Designing a minibinder against a putative endonuclease

A tyrosine stands out on our target, a putative endonuclease from Bacteroidota: it projects from a helix, beside a phenylalanine, and the starting minibinder lays its third helix against both rings.

Target sequence: MKTLGTHNYYVYILTNKYKTVLYTGVTNDLKKRLYWHQNPEAIDKNFTFRYKCFFLIYFELFADIDTAIAREKQIKGWIRSKKDNLINEFNPKWKFLNDEI

Starting binder: QSEEMDREIERLLREQEELQRQIREIREAAGGKETPLLLALNVTPNYTAEDLRNPDMMREAKEIFAFLAEAIARYLAQ

This is the structural model for those sequences.
Amino acid sequence: MKTLGTHNYYVYILTNKYKTVLYTGVTNDLKKRLYWHQNPEAIDKNFTFRYKCFFLIYFELFADIDTAIAREKQIKGWIRSKKDNLINEFNPKWKFLNDEI
Amino acid sequence: QSEEMDREIERLLREQEELQRQIREIREAAGGKETPLLLALNVTPNYTAEDLRNPDMMREAKEIFAFLAEAIARYLAQ
Repeated sequence: MKTLGTHNYYVYILTNKYKTVLYTGVTNDLKKRLYWHQNPEAIDKNFTFRYKCFFLIYFELFADIDTAIAREKQIKGWIRSKKDNLINEFNPKWKFLNDEI
Repeated sequence: QSEEMDREIERLLREQEELQRQIREIREAAGGKETPLLLALNVTPNYTAEDLRNPDMMREAKEIFAFLAEAIARYLAQ
């Protein structure tokens, strides 16, 4: 679902096809960032490209960059089960949301 | 055979727990800084024993765990 309003910052979570690995990031352009994960400039050093961790399962919008960065840092510090709980509340079916943004 | 696979799964699950612990500690110590090595550590695996009975998933887990172990070692060496 495309977001409403004027927010320009995203905190997001990607997963692999088996949903066994999570990657957390922050960006000001989610579509561009998802493309970059699939087409990195330095492919030998890009985890998401190497292990096909391309599937968007969570995102959160912010108007303020400092708030978005603080949220990303918070999520990165969580154990996996807490990240799973966040995703379960937002996207209980763990659908791949790439085409909805 | 079956017992050998179960021992390998247990080994991998213990390795996963240790990697997760190390990554959490590194992220806590690094604060909000992002470097190429820290970007490699934005990954959180959570394979289950049932997942690892699938040969493709076991192979993927071994590759990912090796990648994370190397990234951790490089980060700690700097």

Every structure and binding effect here, however plausible, is computed rather than measured. Each round makes one or more substitutions in the binder and compares the variant with the parent, the best design so far. Substitutions are carried forward only when a variant becomes the new parent.

Round 1. We begin with p.Phe67Tyr in the binder's third helix, where Phe67 rests against target Phe47 and Tyr51. My guess from the prediction is that it leaves binding unchanged. Tyr67 keeps the contact with Phe47 but loses Tyr51, and the added hydroxyl appears to find no useful partner.

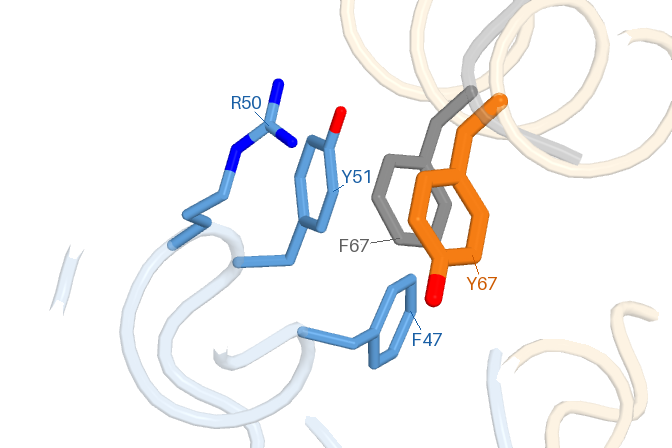
Binder p.Phe67Tyr beside target Phe47, Arg50 and Tyr51, with the old side chain gray, the new one orange and target residues blue. These views use one predicted model apiece and draw its polar contacts as dashes; the text counts only contacts that most of the models share.

Round 2. The substitution p.Thr44Asp lies in the binder's strand. Thr44 pairs its backbone with target Leu22, lies against Arg80 and hydrogen-bonds to both Arg80 and Lys83. It seems from the modelling that the variant binds far more strongly, and it becomes the parent. Asp44 keeps these partners, but its link to Lys83 is now a salt bridge, so a carboxylate probably suits this basic patch. Nearby contacts also shift, with binder Ala40 now meeting target Phe47 and Tyr51.

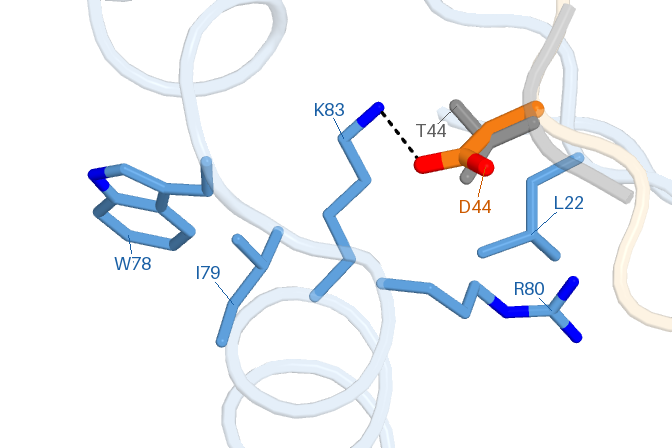
Binder p.Thr44Asp with target Leu22, Arg80 and Lys83.

Round 3. In the loop after the strand, p.Tyr47Phe removes the hydroxyl from a ring that touches target Thr20 and Val21. The variant looks like a worse binder than the parent in the prediction. Phe47 of the binder touches the same residues, so the contacts do not explain the loss, though the hydroxyl may help hold the loop.

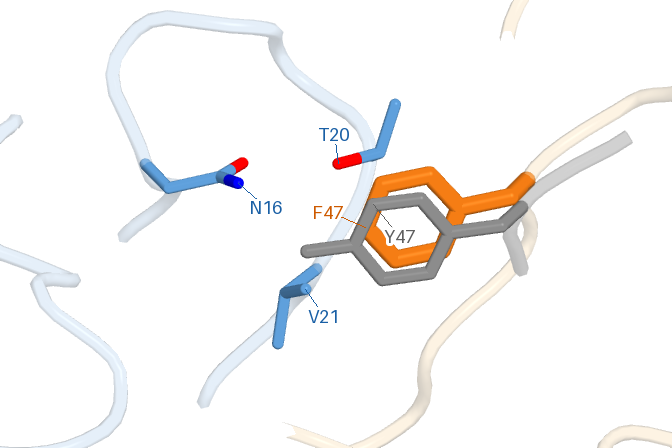
Binder p.Tyr47Phe near target Asn16, Thr20 and Val21.

Round 4. Next is p.Gly31Trp, at a loop glycine that only grazes target Lys73. My guess, going by the model, is that it weakens binding. Trp31 finds no lasting contact with the target. Glycine permits backbone angles that other residues resist, so the loop may be strained for no return.

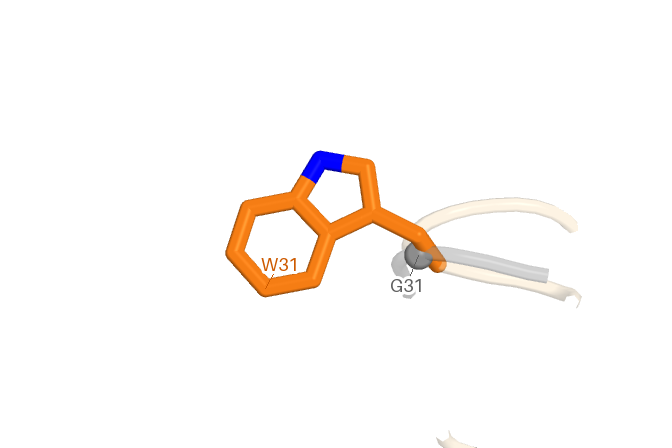
Binder p.Gly31Trp, with no target residue near enough to be drawn.

Round 5. The pair p.Asp44Gly/p.Tyr47Thr changes the strand residue bridging to target Lys83 and the loop ring lying on target Thr20 and Val21. It seems that predicted binding is far weaker than the parent's. No reliable bound arrangement emerges. Losing the charge, losing the ring or loosening the strand could each contribute, and we cannot separate them.

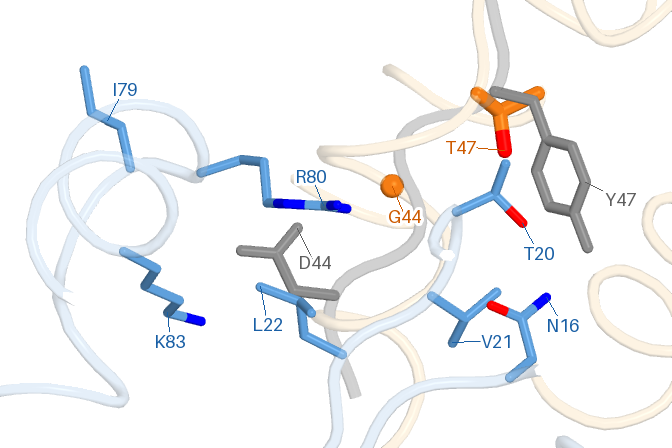
Binder p.Asp44Gly/p.Tyr47Thr laid onto the parent's pose, with target Thr20, Val21, Leu22, Arg80 and Lys83.

Round 6. In the third helix, p.Ile64Phe replaces a side chain that leans on target Tyr51. As modelled, the variant looks like a worse binder than the parent. Phe64 reaches target Val21 and Arg50 as well as Tyr51. Touching more does not mean fitting better, and the rigid ring may crowd this space.

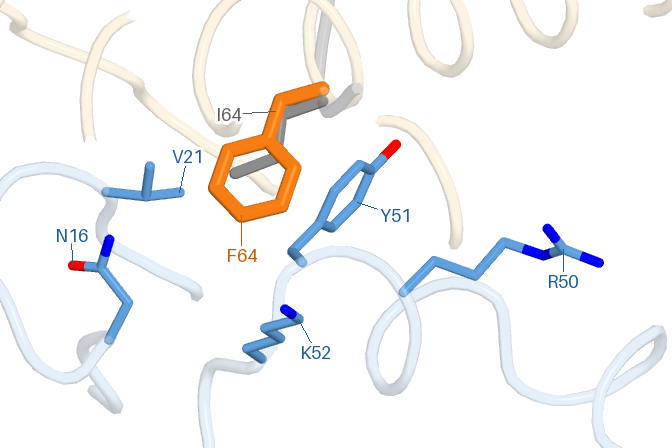
Binder p.Ile64Phe among target Val21, Arg50 and Tyr51.

Round 7. Consider p.Leu39Trp/p.Glu60Arg. Leu39, in the second helix, brushes target Tyr23, while Glu60, in the third, hydrogen-bonds to target Asn16 and rests on Tyr18. My guess from the computation is that the pair greatly weakens binding. The variant cannot be placed with confidence. Tryptophan may be too bulky, or arginine may be repelled by target Lys52, but neither is tested alone.

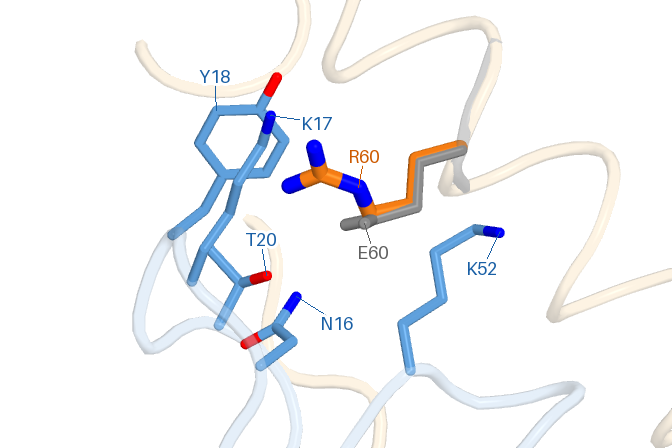
Binder p.Glu60Arg laid onto the parent's pose, near target Asn16, Tyr18 and Lys52.

Round 8. With p.Met57Ile/p.Glu60Asp, we change two third-helix residues that touch target Tyr18, of which Glu60 also bonds to Asn16. The variant seems, in the prediction, to bind about as strongly as the parent. Both new residues still meet Tyr18, and Asp60 exchanges the Asn16 hydrogen bond for a salt bridge with target Lys52. Gains and losses may simply cancel.

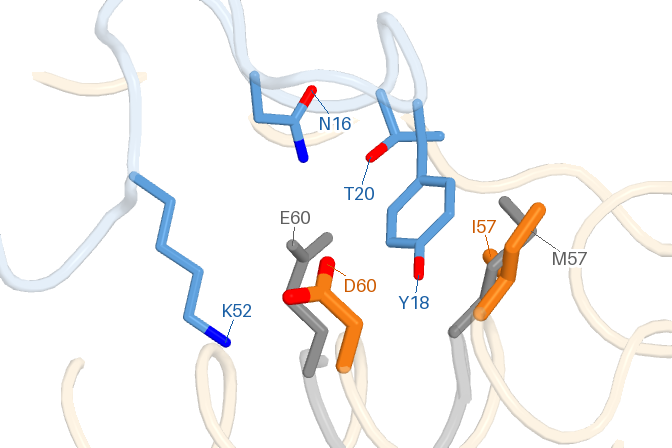
Binder p.Met57Ile/p.Glu60Asp with target Asn16, Tyr18 and Lys52.

Round 9. The substitution p.Glu34Asp shortens a loop acid that forms a salt bridge with target Lys76 while sitting near the like-charged Glu72. The computed variant looks like neither a better nor a worse binder than the parent. Asp34 retains both the attraction and the repulsion, which suggests that this difference in length matters little.

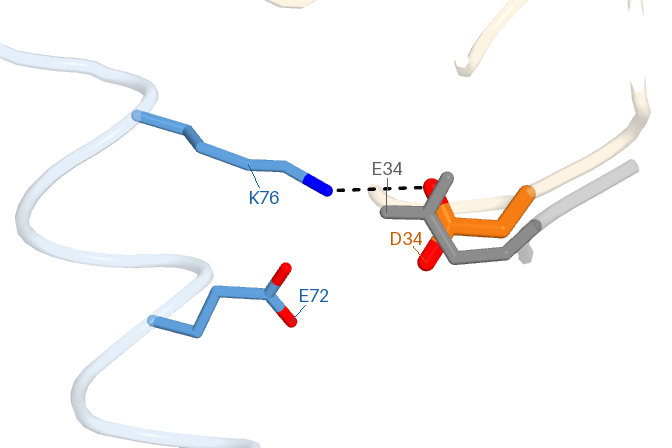
Binder p.Glu34Asp beside target Glu72 and Lys76.

Round 10. Now p.Asp51Asn turns a loop acid into an amide, at a position in only marginal contact with target Thr20. My guess, following the prediction, is that it weakens binding severely. The model settles on no dependable complex. So slight a contact cannot explain this; perhaps the carboxylate helps shape the binder's own loop.

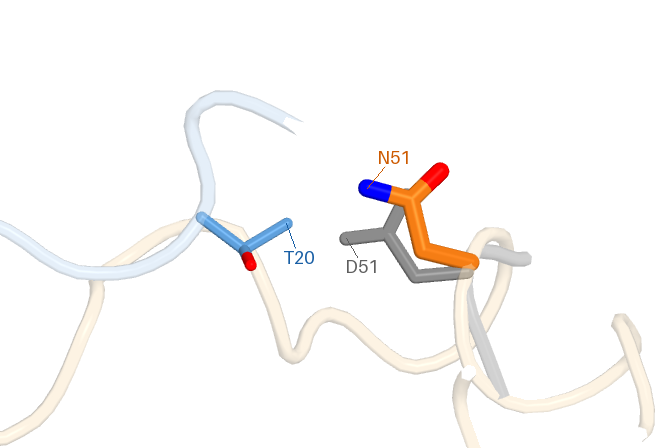
Binder p.Asp51Asn laid onto the parent's pose, beside target Thr20.

Round 11. Take p.Arg27Asp/p.Tyr47Leu. Arg27, in the first helix, lies against target Lys76 and hydrogen-bonds to its backbone, while binder Tyr47 covers target Thr20 and Val21. It seems from the model that the variant binds far less strongly than the parent. Its placement is uncertain. Losing the tyrosine is a plausible cause, given round 3, but the charge reversal may also contribute.

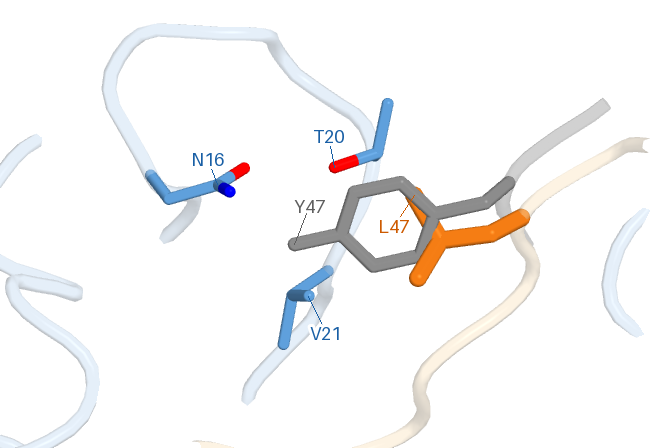
Binder p.Tyr47Leu near target Asn16, Thr20 and Val21.

Round 12. The pair p.Asn42Val/p.Asp44Trp alters the strand and the loop entering it. Asn42 touches target Tyr23 and hydrogen-bonds to Lys76 and the Thr24 backbone; Asp44 engages target Leu22, Arg80 and Lys83. The variant looks like a far worse binder in the prediction. No trustworthy binding mode appears. Hydrophobic side chains probably serve these lysines poorly, although the blame cannot be divided.

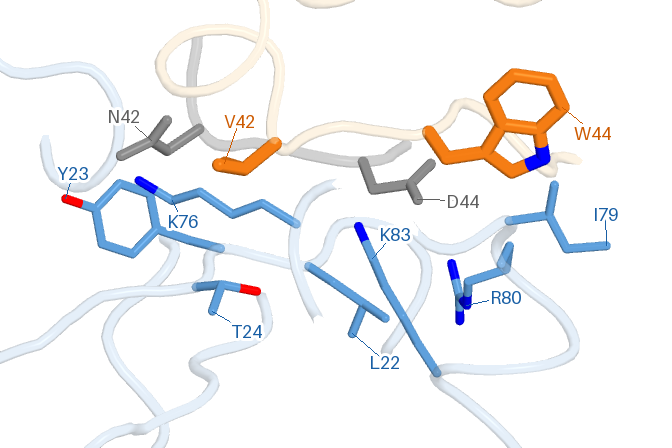
Binder p.Asn42Val/p.Asp44Trp with target Tyr23, Lys76, Arg80 and Lys83.

Round 13. Consider p.Pro45Ile/p.Phe67Glu. Pro45, in the strand, skims target Thr20, Val21 and Arg80, and in this parent Phe67 lies on target Arg50 and Tyr51. My guess from the modelling is that the pair strengthens binding, and the variant becomes the parent. Ile45 settles against Val21, while Glu67 keeps both neighbours and adds a salt bridge with Arg50. Binder Glu63 also pairs with target Lys52, though binder Arg74 now sits near the like-charged Arg50. Better strand packing, better charge matching or both could explain the gain.

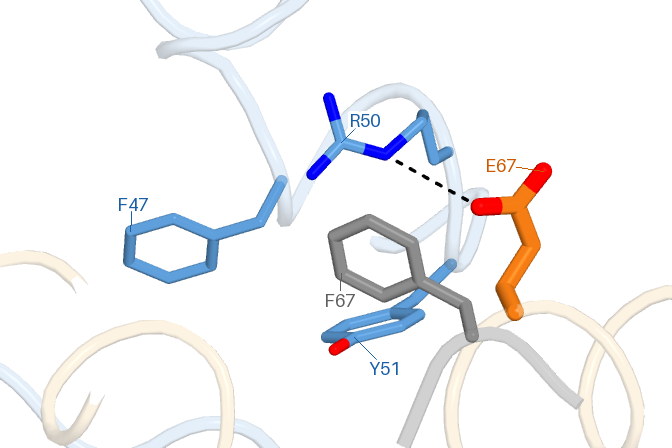
Binder p.Phe67Glu beside target Phe47, Arg50 and Tyr51.

Round 14. The substitution p.Glu67Lys reverses the charge of the helix residue that touches target Tyr51 and bridges to Arg50. It seems that predicted binding is weaker than the parent's. Lys67 still touches Arg50 and hydrogen-bonds to its backbone, but the salt bridge and the Tyr51 contact are gone. This suggests that an acid suits the position better than a base, without telling us what Ile45 contributes.

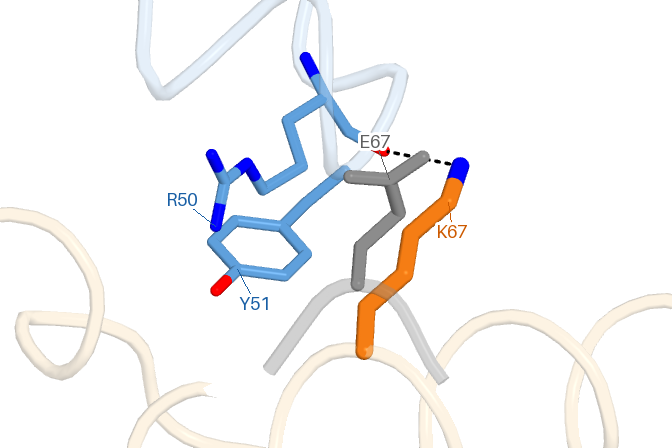
Binder p.Glu67Lys with target Arg50 and Tyr51.

Round 15. The pair p.Met57Ile/p.Glu60Asp returns on the present parent, where both old residues touch target Tyr18 and Glu60 also meets Asn16 and Lys52. As computed, the variant looks like neither a better nor a worse binder. Tyr18 stays in contact, and Asp60 again trades the Asn16 bond for a Lys52 salt bridge, apparently an even exchange.

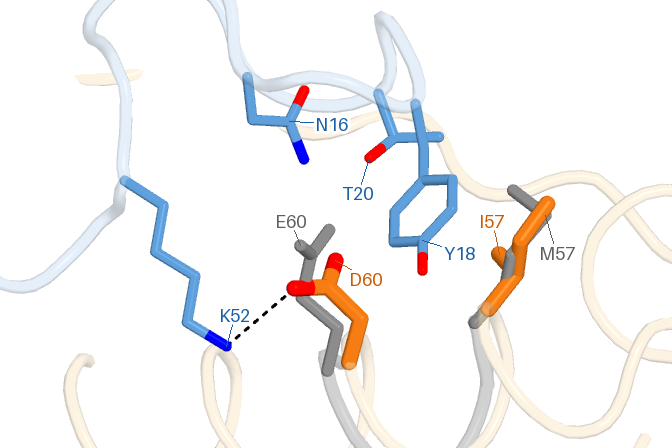
Binder p.Met57Ile/p.Glu60Asp near target Asn16, Tyr18 and Lys52.

Round 16. Next is p.Val43Tyr/p.Asp51Lys. Val43, in the strand, sits against target Tyr23 and Tyr51, while binder Asp51 hardly reaches target Thr20. My guess from the prediction is that the pair weakens binding greatly. No convincing complex is found. Tyrosine may overfill the valine's space, but round 10 suggests that losing Asp51 could be enough.

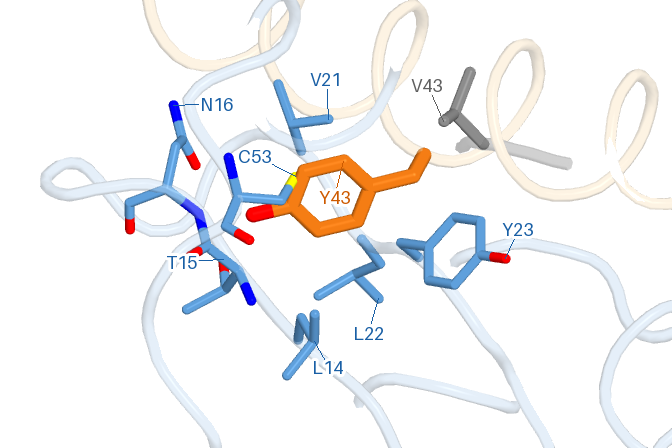
Binder p.Val43Tyr laid onto the parent's pose, with target Val21, Leu22 and Tyr23.

Round 17. Take p.Ala40Val/p.Asp44Ser. Ala40, in the second helix, touches target Phe47 and bonds through its backbone to Tyr51; Asp44 meets target Leu22, Arg80 and Lys83. It seems from the model that the variant binds less strongly than the parent. Val40 keeps the alanine's contacts, whereas Ser44 keeps Leu22 and Arg80 but loses Lys83. The missing salt bridge is the likelier cause, though valine is not tested alone.

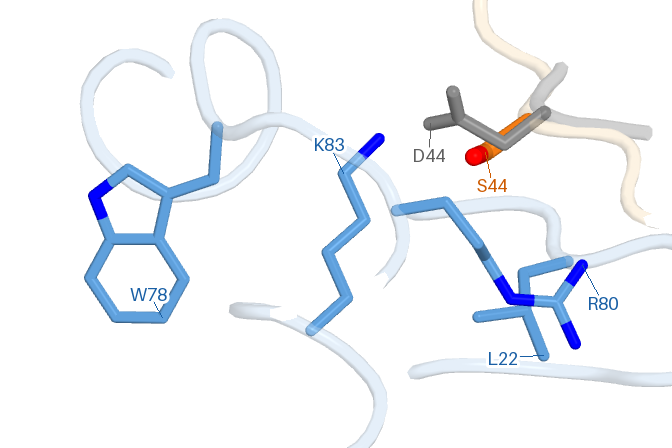
Binder p.Asp44Ser with target Leu22, Arg80 and Lys83.

The best design overall comes from round 13 and carries p.Thr44Asp/p.Pro45Ile/p.Phe67Glu. It is predicted to bind far better than the starting design, with moderate confidence in the modelled interface.

Final binder: QSEEMDREIERLLREQEELQRQIREIREAAGGKETPLLLALNVDINYTAEDLRNPDMMREAKEIFAELAEAIARYLAQ

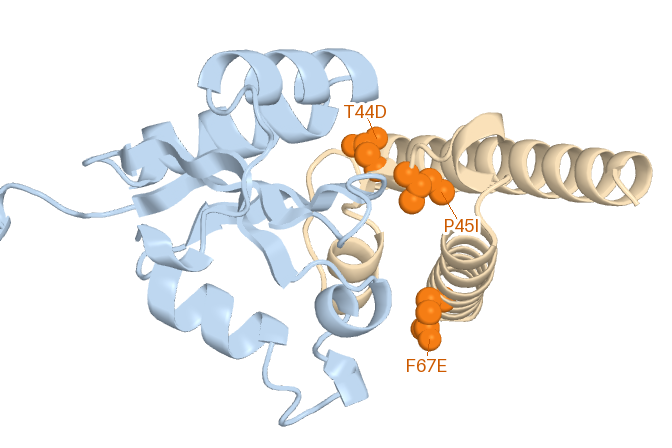
The whole final complex, with the target pale blue, the binder pale orange and the side chains that differ from the start as orange spheres.

What does this target want from a binder? The predictions favor a short strand and loop that pair, through the backbones of binder positions 44 and 46, with target Leu22 and Thr20. The clearest preference is for aspartate at 44, facing target Lys83. Around it, the favored design has aliphatic side chains at 43 and 45, against target Tyr23, Tyr51 and Val21, along with asparagine at 42 and tyrosine at 47, whose hydroxyl bonds to target Thr20 in the final model.

Along the binder's third helix, the predictions favor isoleucine over phenylalanine at 64, and glutamate over lysine at 67, opposite target Arg50. They tolerate either acid at 34, and isoleucine at 57 together with aspartate at 60. They argue against tryptophan at 31, against giving up the acid at 44 or the tyrosine at 47, and against replacing binder Asp51, which appears to matter although it scarcely meets the target.